# Designing a minibinder for an SRPBCC domain-containing protein

Target, an SRPBCC domain-containing protein: MKELFKTDNHLEPILIVDYEINANCNSVYHAWTELEVFKKWFCPTGFSIVQAEMDLKVGGYFRIHMKSPEGEIYPTKGEYILLDKPNRLVYRDSWDDNRENNEPIITEIIFESLGNKTLMKVYSSFATEKQKENVLSLGITDGWKMFFENLNRVFKEQV

Starting minibinder: MGFREYVMDVNEIVKHLKKVVKEKGLDVDDPEDRKILKEEAKKSLREQVKAQPNPPVGNDPDDPEEVEKFVDDFMNSPAAERIWNVLKKRLKQ

In silico complex, binder last:
């Protein structure tokens, strides 16, 4: 059993969602780590991407800035902590702006093989109980659901 | 079998188990005491599942059998081993 990523300053990671993807682990990991594929699914349906960057190395960042149909900007950023292809990906998850209370969440994705399919597990390690309560109340799990439904559609359409 | 949404907070499970260990004088490494702790962990997990607006259980989240199936599946998964490791770590603190 693989040990989850843990920092001394964050709460223990909690499993918040999992999702079965109709593609093998190498393909799913590739979809997270190739910008032109990542852009196809890491945006809710109806949103548009207004900025996208990826520097795939430990200490590098991805930036995906999404715009809602109403015009609101969701500027996501991830700083890569661990790249363990095809088994796991860890990054510091934060907003790519100068807002207050922008303490990173540690996001870990575990890719478990189901043969031709993958079970993706999302673990979130919050900095504080207050951050956990705030972020969960804002619907972080709904956000993951939308992304992963899109990801699974990418693989279904490529069949 | 696509998306399962749940907030399985190991911190809350371990908080409960630490209390149980203290109250009953249990040894986490004793196989019989581990059975007691496993049932208490399942109790905490059931409460977390039932508290979610859209819990990750089959077709009917109010059906005890579907909740129990989810709880059993979770406790048999690799994630459950982490409960014991975190508990032992926090008992040393």
């Amino acid at each position: 059993m693989k040990e989850l990523f843990k920092t001394d300053n964050h709460l223990e990671p909690i499993l918040i969602v999992d999702y079965e993807i109709n593609a093998n682990c190498n393909s799913v990991y590739h979809a997270w780590t190739e910008l032109e594929v990542f852009k196809k699914w890491f945006c809710p349906t109806g949103f548009s991407i207004v900025q996208a960057e990826m520097d795939l190395k430990v200490g590098g960042y991805f930036r995906i800035h999404m715009k809602s149909p109403e015009g609101e900007i969701y500027p996501t950023k991830g700083e890569y902590i661990l790249l363990d292809k095809p088994n796991r990906l860890v990054y510091r998850d934060s907003w790519d702006d100068n807002r207050e209370n922008n303490e990173p969440i540690i996001t870990e994705i575990i890719f478990e093989s189901l043969g031709n399919k993958t079970l993706m597990k999302v673990y979130s390690s919050f900095a504080t109980e207050k951050q956990k309560e705030n972020v969960l109340s804002l619907g972080i799990t709904d956000g993951w659901k939308m992304f992963f439904e899109n990801l699974n559609r990418v693989f279904k359409e490529q069949v | 079998m696509g998306f399962r949404e749940y907030v399985m907070d190991v911190n809350e499970i371990v908080k409960h188990l630490k209390k149980v260990v203290k109250e009953k004088g249990l040894d986490v490494d004793d196989p019989e005491d581990r059975k007691i702790l496993k049932e208490e962990a399942k109790k905490s997990l059931r409460e977390q599942v039932k508290a979610q607006p859209n819990p990750p259980v089959g077709n009917d989240p109010d059906d005890p059998e579907e909740v129990e199936k989810f709880v059993d599946d979770f406790m048999n998964s690799p994630a459950a081993e982490r409960i014991w490791n975190v508990l032992k770590k926090r008992l040393k603190q």

Nothing here was measured: all structures and effects on binding are a model's predictions.

## 1. K89E

The starting design is the first template. Its K89, in helix 4, has no lasting target contact. What does K89E do?

The design ranks worse, and the model cannot place it reliably. The added negative charge may be unwelcome near the target's acidic E12.

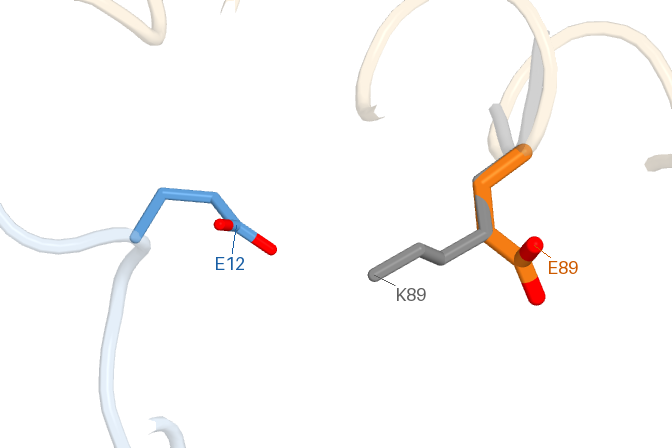
K89E is overlaid on the earlier pose near target E12, with the old side chain gray, the new one orange and target residues blue. Throughout, dashed lines are the polar contacts of just the one model drawn; the text goes by what most predictions agree on, which may be fewer bonds.

## 2. K18E

Binder K18, in helix 1, also lacks a steady partner on the target. How does K18E fare?

Predicted affinity is essentially unchanged, and the template stays. The glutamate finds no partner either, probably because it lies away from the interface, although binder V10 and N11 gain contacts.

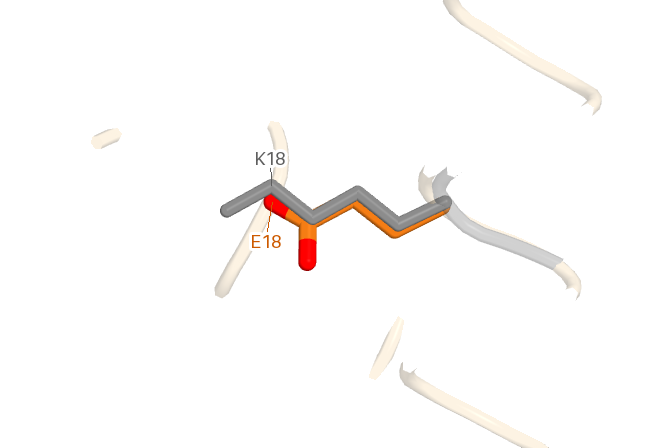
K18E is shown with no target residue close enough to draw.

## 3. F3E and F74L

Binder loop residue F3 rests against target V17, Y19 and K145, while F74 in helix 3 makes no regular contact. What follows from F3E with F74L?

The design comes out behind in the prediction, with an uncertain pose. Putting a charge on a largely nonpolar patch is a plausible cause, but F74L may contribute.

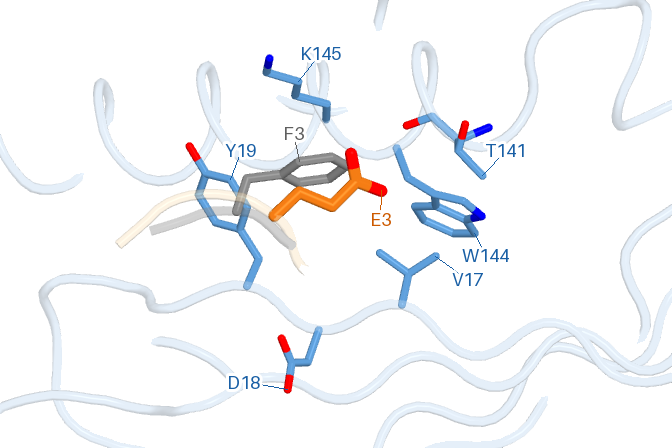
F3E is shown with target V17, Y19, T141, W144 and K145.

## 4. Y6Q

Y6, in the binder's strand, pairs its backbone with target I16, lies against L15 and D18, and hydrogen-bonds to D18. What happens with Y6Q?

The modelled interaction gets weaker, and no dependable pose emerges. Glutamine can still form hydrogen bonds, so the missing aromatic surface probably matters.

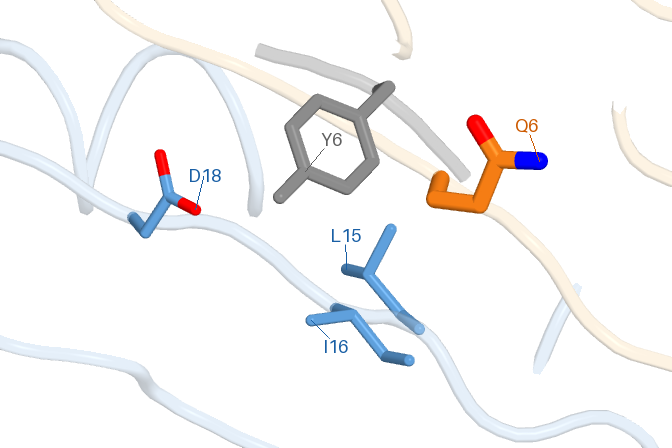
Y6Q is shown with target L15, I16 and D18.

## 5. M1G and R82G

Binder M1 grazes target E20. R82, in helix 4, packs against target L4 and P13, hydrogen-bonds to P13's backbone and forms a salt bridge with E12. How do M1G and R82G affect the design?

It ranks better and becomes the template. G1 has no steady contact and G82 only brushes target L11, but the binder shifts, bringing its F74 onto target I16. Removing bulk may allow a better overall fit, though neither mutation is tested alone.

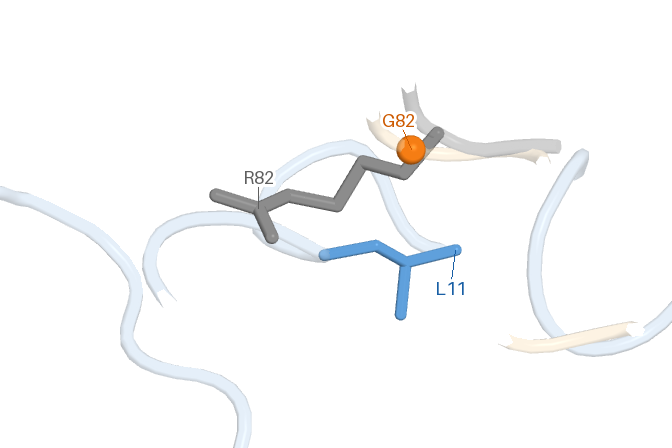
R82G is shown near target L11, with the old binder overlaid on the new pose.

## 6. G2Y, A79V and R90Y

Binder G2 skims target D18 and Y19. In helix 4, A79 lightly touches target F5, and R90 forms a salt bridge with target E12. What do G2Y, A79V and R90Y do together?

Predicted affinity falls sharply, and the pose becomes unreliable. Crowding or the loss of arginine's charge could be responsible, but the mutations cannot be separated.

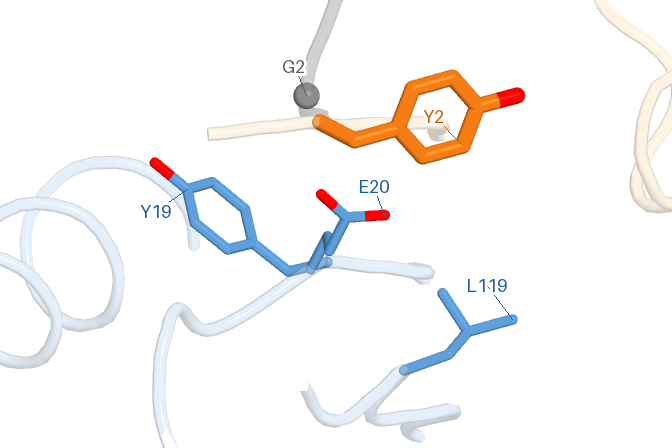
G2Y is shown with target Y19, E20 and L119.

## 7. V10P, N11D and S77T

In helix 1, binder V10 contacts target E12, P13 and I14, and N11 hydrogen-bonds to target E129. Binder loop residue S77 has no stable contact. Where do V10P, N11D and S77T leave the design?

It comes out ahead in the prediction, and all three mutations enter the template. In a shifted pose, P10 packs against target L11 and I14, D11 hydrogen-bonds to H10 and the backbone of L11, and T77 meets E108 and Y123. Proline and aspartate both suit the start of a helix and may steady it against the target loop, but the credit belongs to the group.

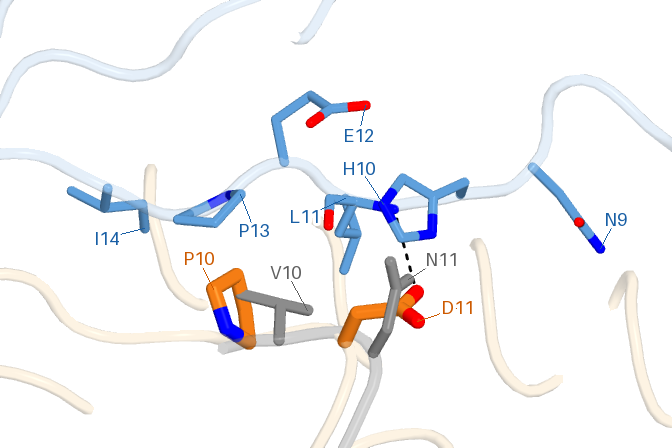
V10P and N11D are shown along target N9 to I14, with the old binder overlaid on the new pose.

## 8. P78E

Binder P78, at the start of helix 4, sits against target E108. What is the effect of P78E?

The modelled interaction gets stronger, making this the new template. E78 forms a salt bridge with target R88 and packs against M1, L4, V90 and E108, while its backbone hydrogen-bonds to E108. Glutamate likely helps by offering both a complementary charge and the backbone NH that proline lacks.

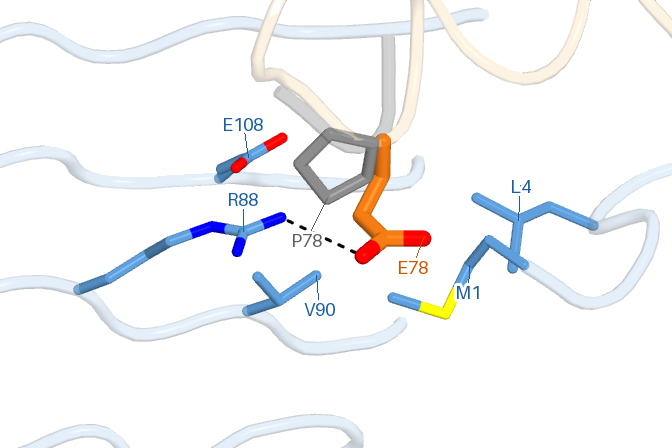
P78E is shown with target M1, L4, R88, V90 and E108.

## 9. M8F and F70L

Binder strand residue M8 pairs its backbone with target I14 and packs against I16, which F70 in helix 3 also touches. How does M8F with F70L compare?

This design ranks higher, and both mutations are carried forward. F8 keeps methionine's contacts, while L70 leaves the target. Binder E5 gains a hydrogen bond to target T141, and V7 and P10 add packing, but F74 and A79 lose some. These trades do not clearly explain the gain.

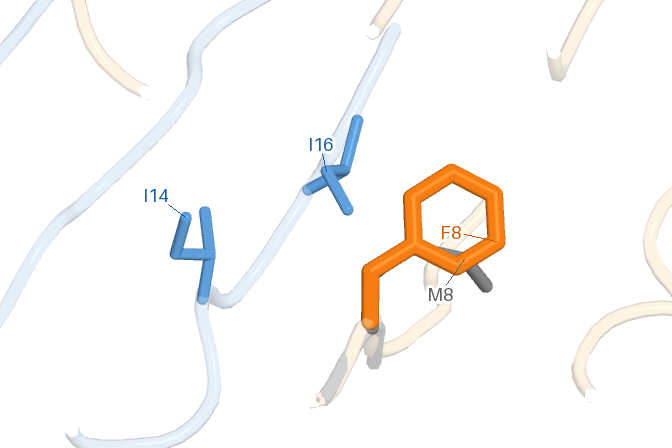
M8F is shown with target I14 and I16.

## 10. P10V and D11L

Binder P10 lies along target L11 to I14, and D11 hydrogen-bonds to target H10 and the backbone of L11. What comes of P10V with D11L?

The design ranks far worse. V10 retains only target L11 and I14, and the new leucine touches target L11 without hydrogen bonding. This loop seems to favor a rigid neighbor and a polar partner, though the two effects are entangled.

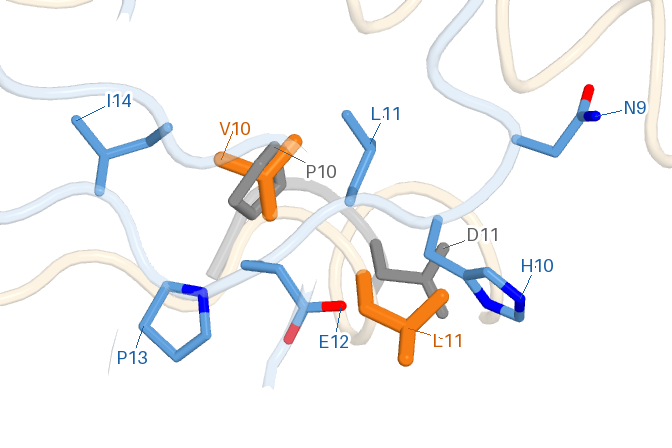
P10V and D11L are shown along target N9 to I14.

## 11. V7R and A79G

Binder strand residue V7 rests on target P13, and the backbone of binder A79 hydrogen-bonds to target E108. What happens with V7R and A79G?

The modelled interaction gets much weaker, with no trustworthy pose. Arginine may fit poorly against these largely nonpolar surroundings, or glycine may loosen helix 4.

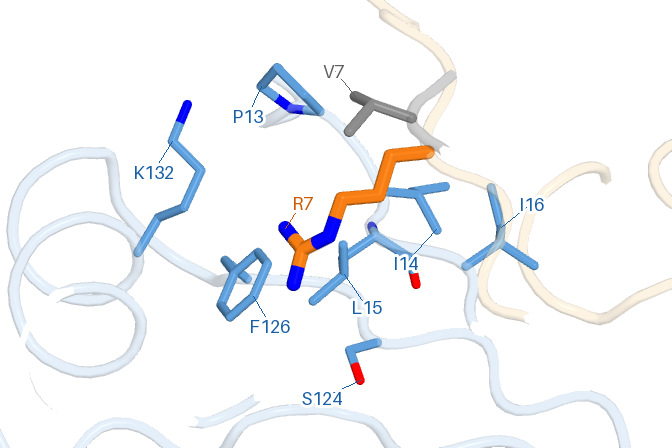
V7R is overlaid on the earlier pose near target P13 to I16, F126 and K132.

## 12. T77F

Binder T77 nestles against target E108 and Y123. How does T77F fare?

It comes out far behind in the prediction. F77 keeps both partners and reaches target I14, but binder P10, F74 and E78 lose packing with target P13, Y123 and L82, respectively. The ring probably needs more room than the site offers, displacing its neighbors.

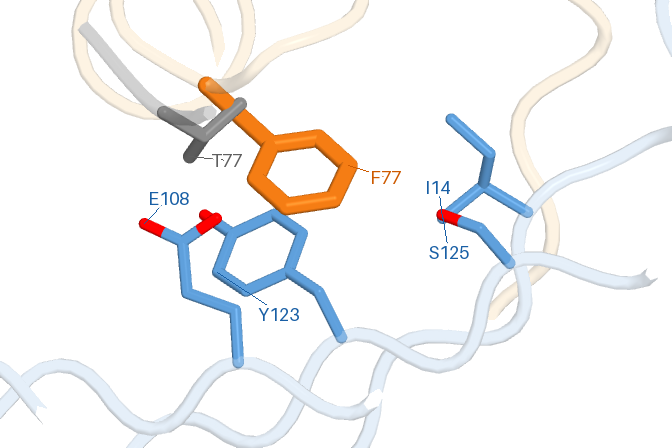
T77F is shown with target I14, E108, Y123 and S125.

## 13. D73W and T77H

Binder D73, in helix 3, forms a salt bridge with target K121 close to the like-charged E112, while T77 contacts target E108 and Y123. What do D73W and T77H do?

Predicted affinity falls steeply, and the binder's placement is uncertain. Another ring at 77 may crowd the site, and tryptophan cannot form the salt bridge. Either could account for the result.

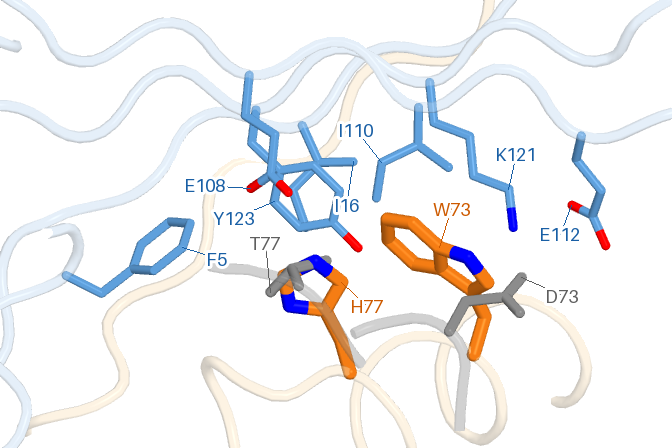
D73W and T77H are shown with target E108, I110, E112, K121 and Y123.

## 14. F8M

Binder F8 pairs its backbone with target I14 and packs against I16. What does returning to methionine with F8M do?

The design ranks about the same, so the template keeps F8. M8 makes the same contacts, although binder P10 loses touch with target E12. Either nonpolar side chain seems adequate, suggesting that design 9 owed more to F70L.

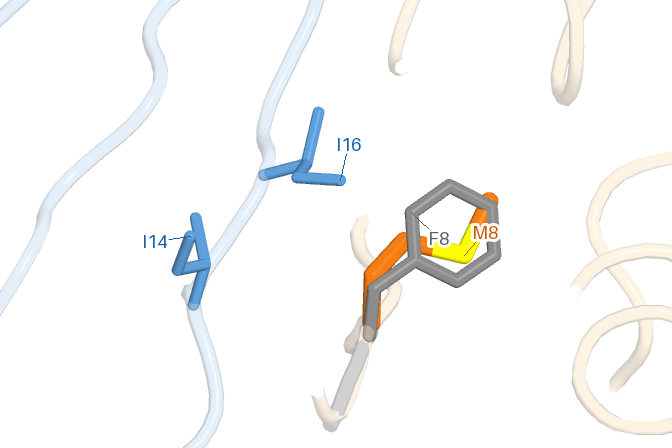
F8M is shown with target I14 and I16.

## 15. D11Y, F74W and K89N

Binder D11 hydrogen-bonds to target H10 and L11, F74 packs against target I14 and Y123, and K89 now forms a salt bridge with target E3. How do D11Y, F74W and K89N turn out?

The design ranks much lower, and the model settles on no clear pose. Larger rings may disturb the fit at 11 and 74, but no single mutation can be blamed.

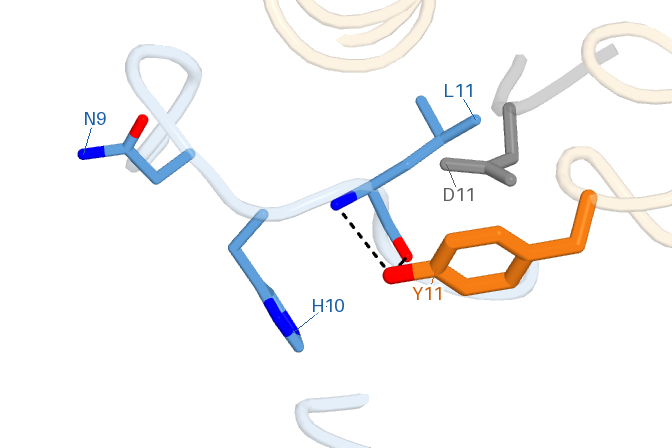
D11Y is shown with target N9, H10 and L11.

## 16. G2K and K89L

Binder G2 grazes target D18 and Y19, and K89 pairs with target E3. What changes with G2K and K89L?

Predicted affinity holds about level, and the template stays. K2 makes the same light contacts, and L89 just brushes target N9. Binder G1 gains a backbone hydrogen bond to target Y19, while E78 and Q93 lose contact with L82 and N9. The salt bridge appears dispensable, unless the gain masks its loss.

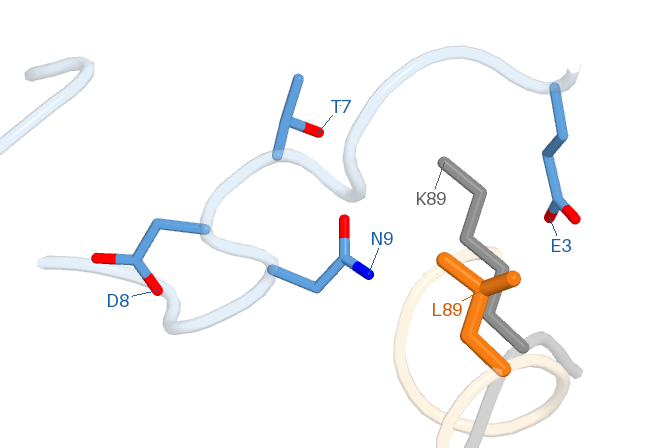
K89L is shown with target E3, T7, D8 and N9.

## 17. E5N and F8Y

In the binder's strand, E5 packs against target L15, V17 and T141 and hydrogen-bonds to T141. F8 touches target I16 and pairs its backbone with I14. What results from E5N with F8Y?

The modelled interaction gets far weaker. N5 lies against target Y19, Y8 pairs its backbone with I16 instead, and binder V7 and P10 lose packing. The strand appears to slip out of register, whether from the shorter side chain at 5, the hydroxyl at 8 or both.

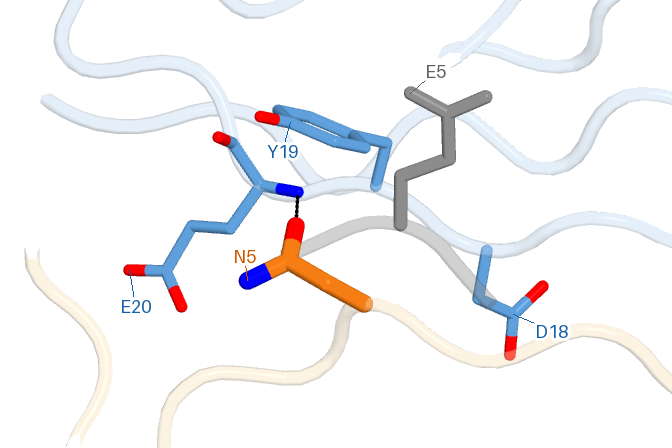
E5N is shown near target D18, Y19 and E20, with the old binder overlaid on the new pose.

## The best design overall

Design 9 ranks far better than the start and has a confidently predicted interface. It carries M1G, M8F, V10P, N11D, F70L, S77T, P78E and R82G.

Its sequence: GGFREYVFDPDEIVKHLKKVVKEKGLDVDDPEDRKILKEEAKKSLREQVKAQPNPPVGNDPDDPEEVEKLVDDFMNTEAAEGIWNVLKKRLKQ

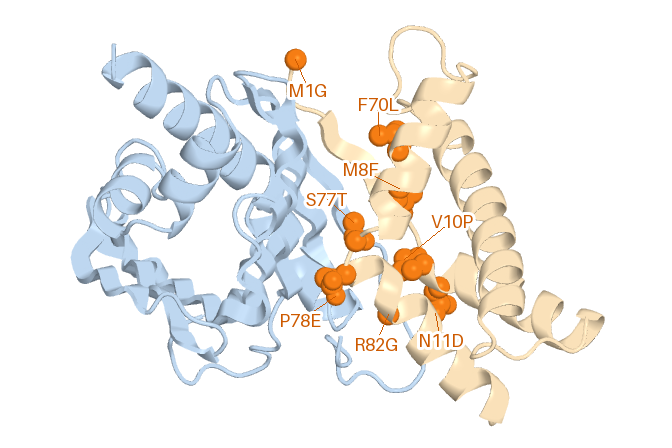
The final complex shows the target in pale blue, the binder in pale orange and side chains that differ from the start as orange spheres.

## What this target wants

The predictions favor a binder strand paired through R4, Y6 and F8 with the backbone of target D18, I16 and I14. The preferred side chains are aromatic at binder positions 3 and 6, glutamate at 5 to reach target T141, compact and nonpolar at 7, and phenylalanine or methionine at 8. Proline at 10 with aspartate at 11 suits the target loop from H10 to I14.

Across the target's sheet, they favor binder D73 beside target K121, F74 against I14 and Y123, a small residue such as threonine at 77, and glutamate at 78 pairing with target R88. Glycine at 82 and leucine at 70 accompany gains despite giving up contacts. Only positions 6, 77 and 78 have single mutations that clearly support these preferences; the rest rely mainly on combined changes and modelled contacts.

The predictions argue against rings at 77, glutamine at 6, glutamate at 89 in the starting pose and, less certainly, charges at 3 or 7, large hydrophobic residues at 11 and changes that shift the strand's register.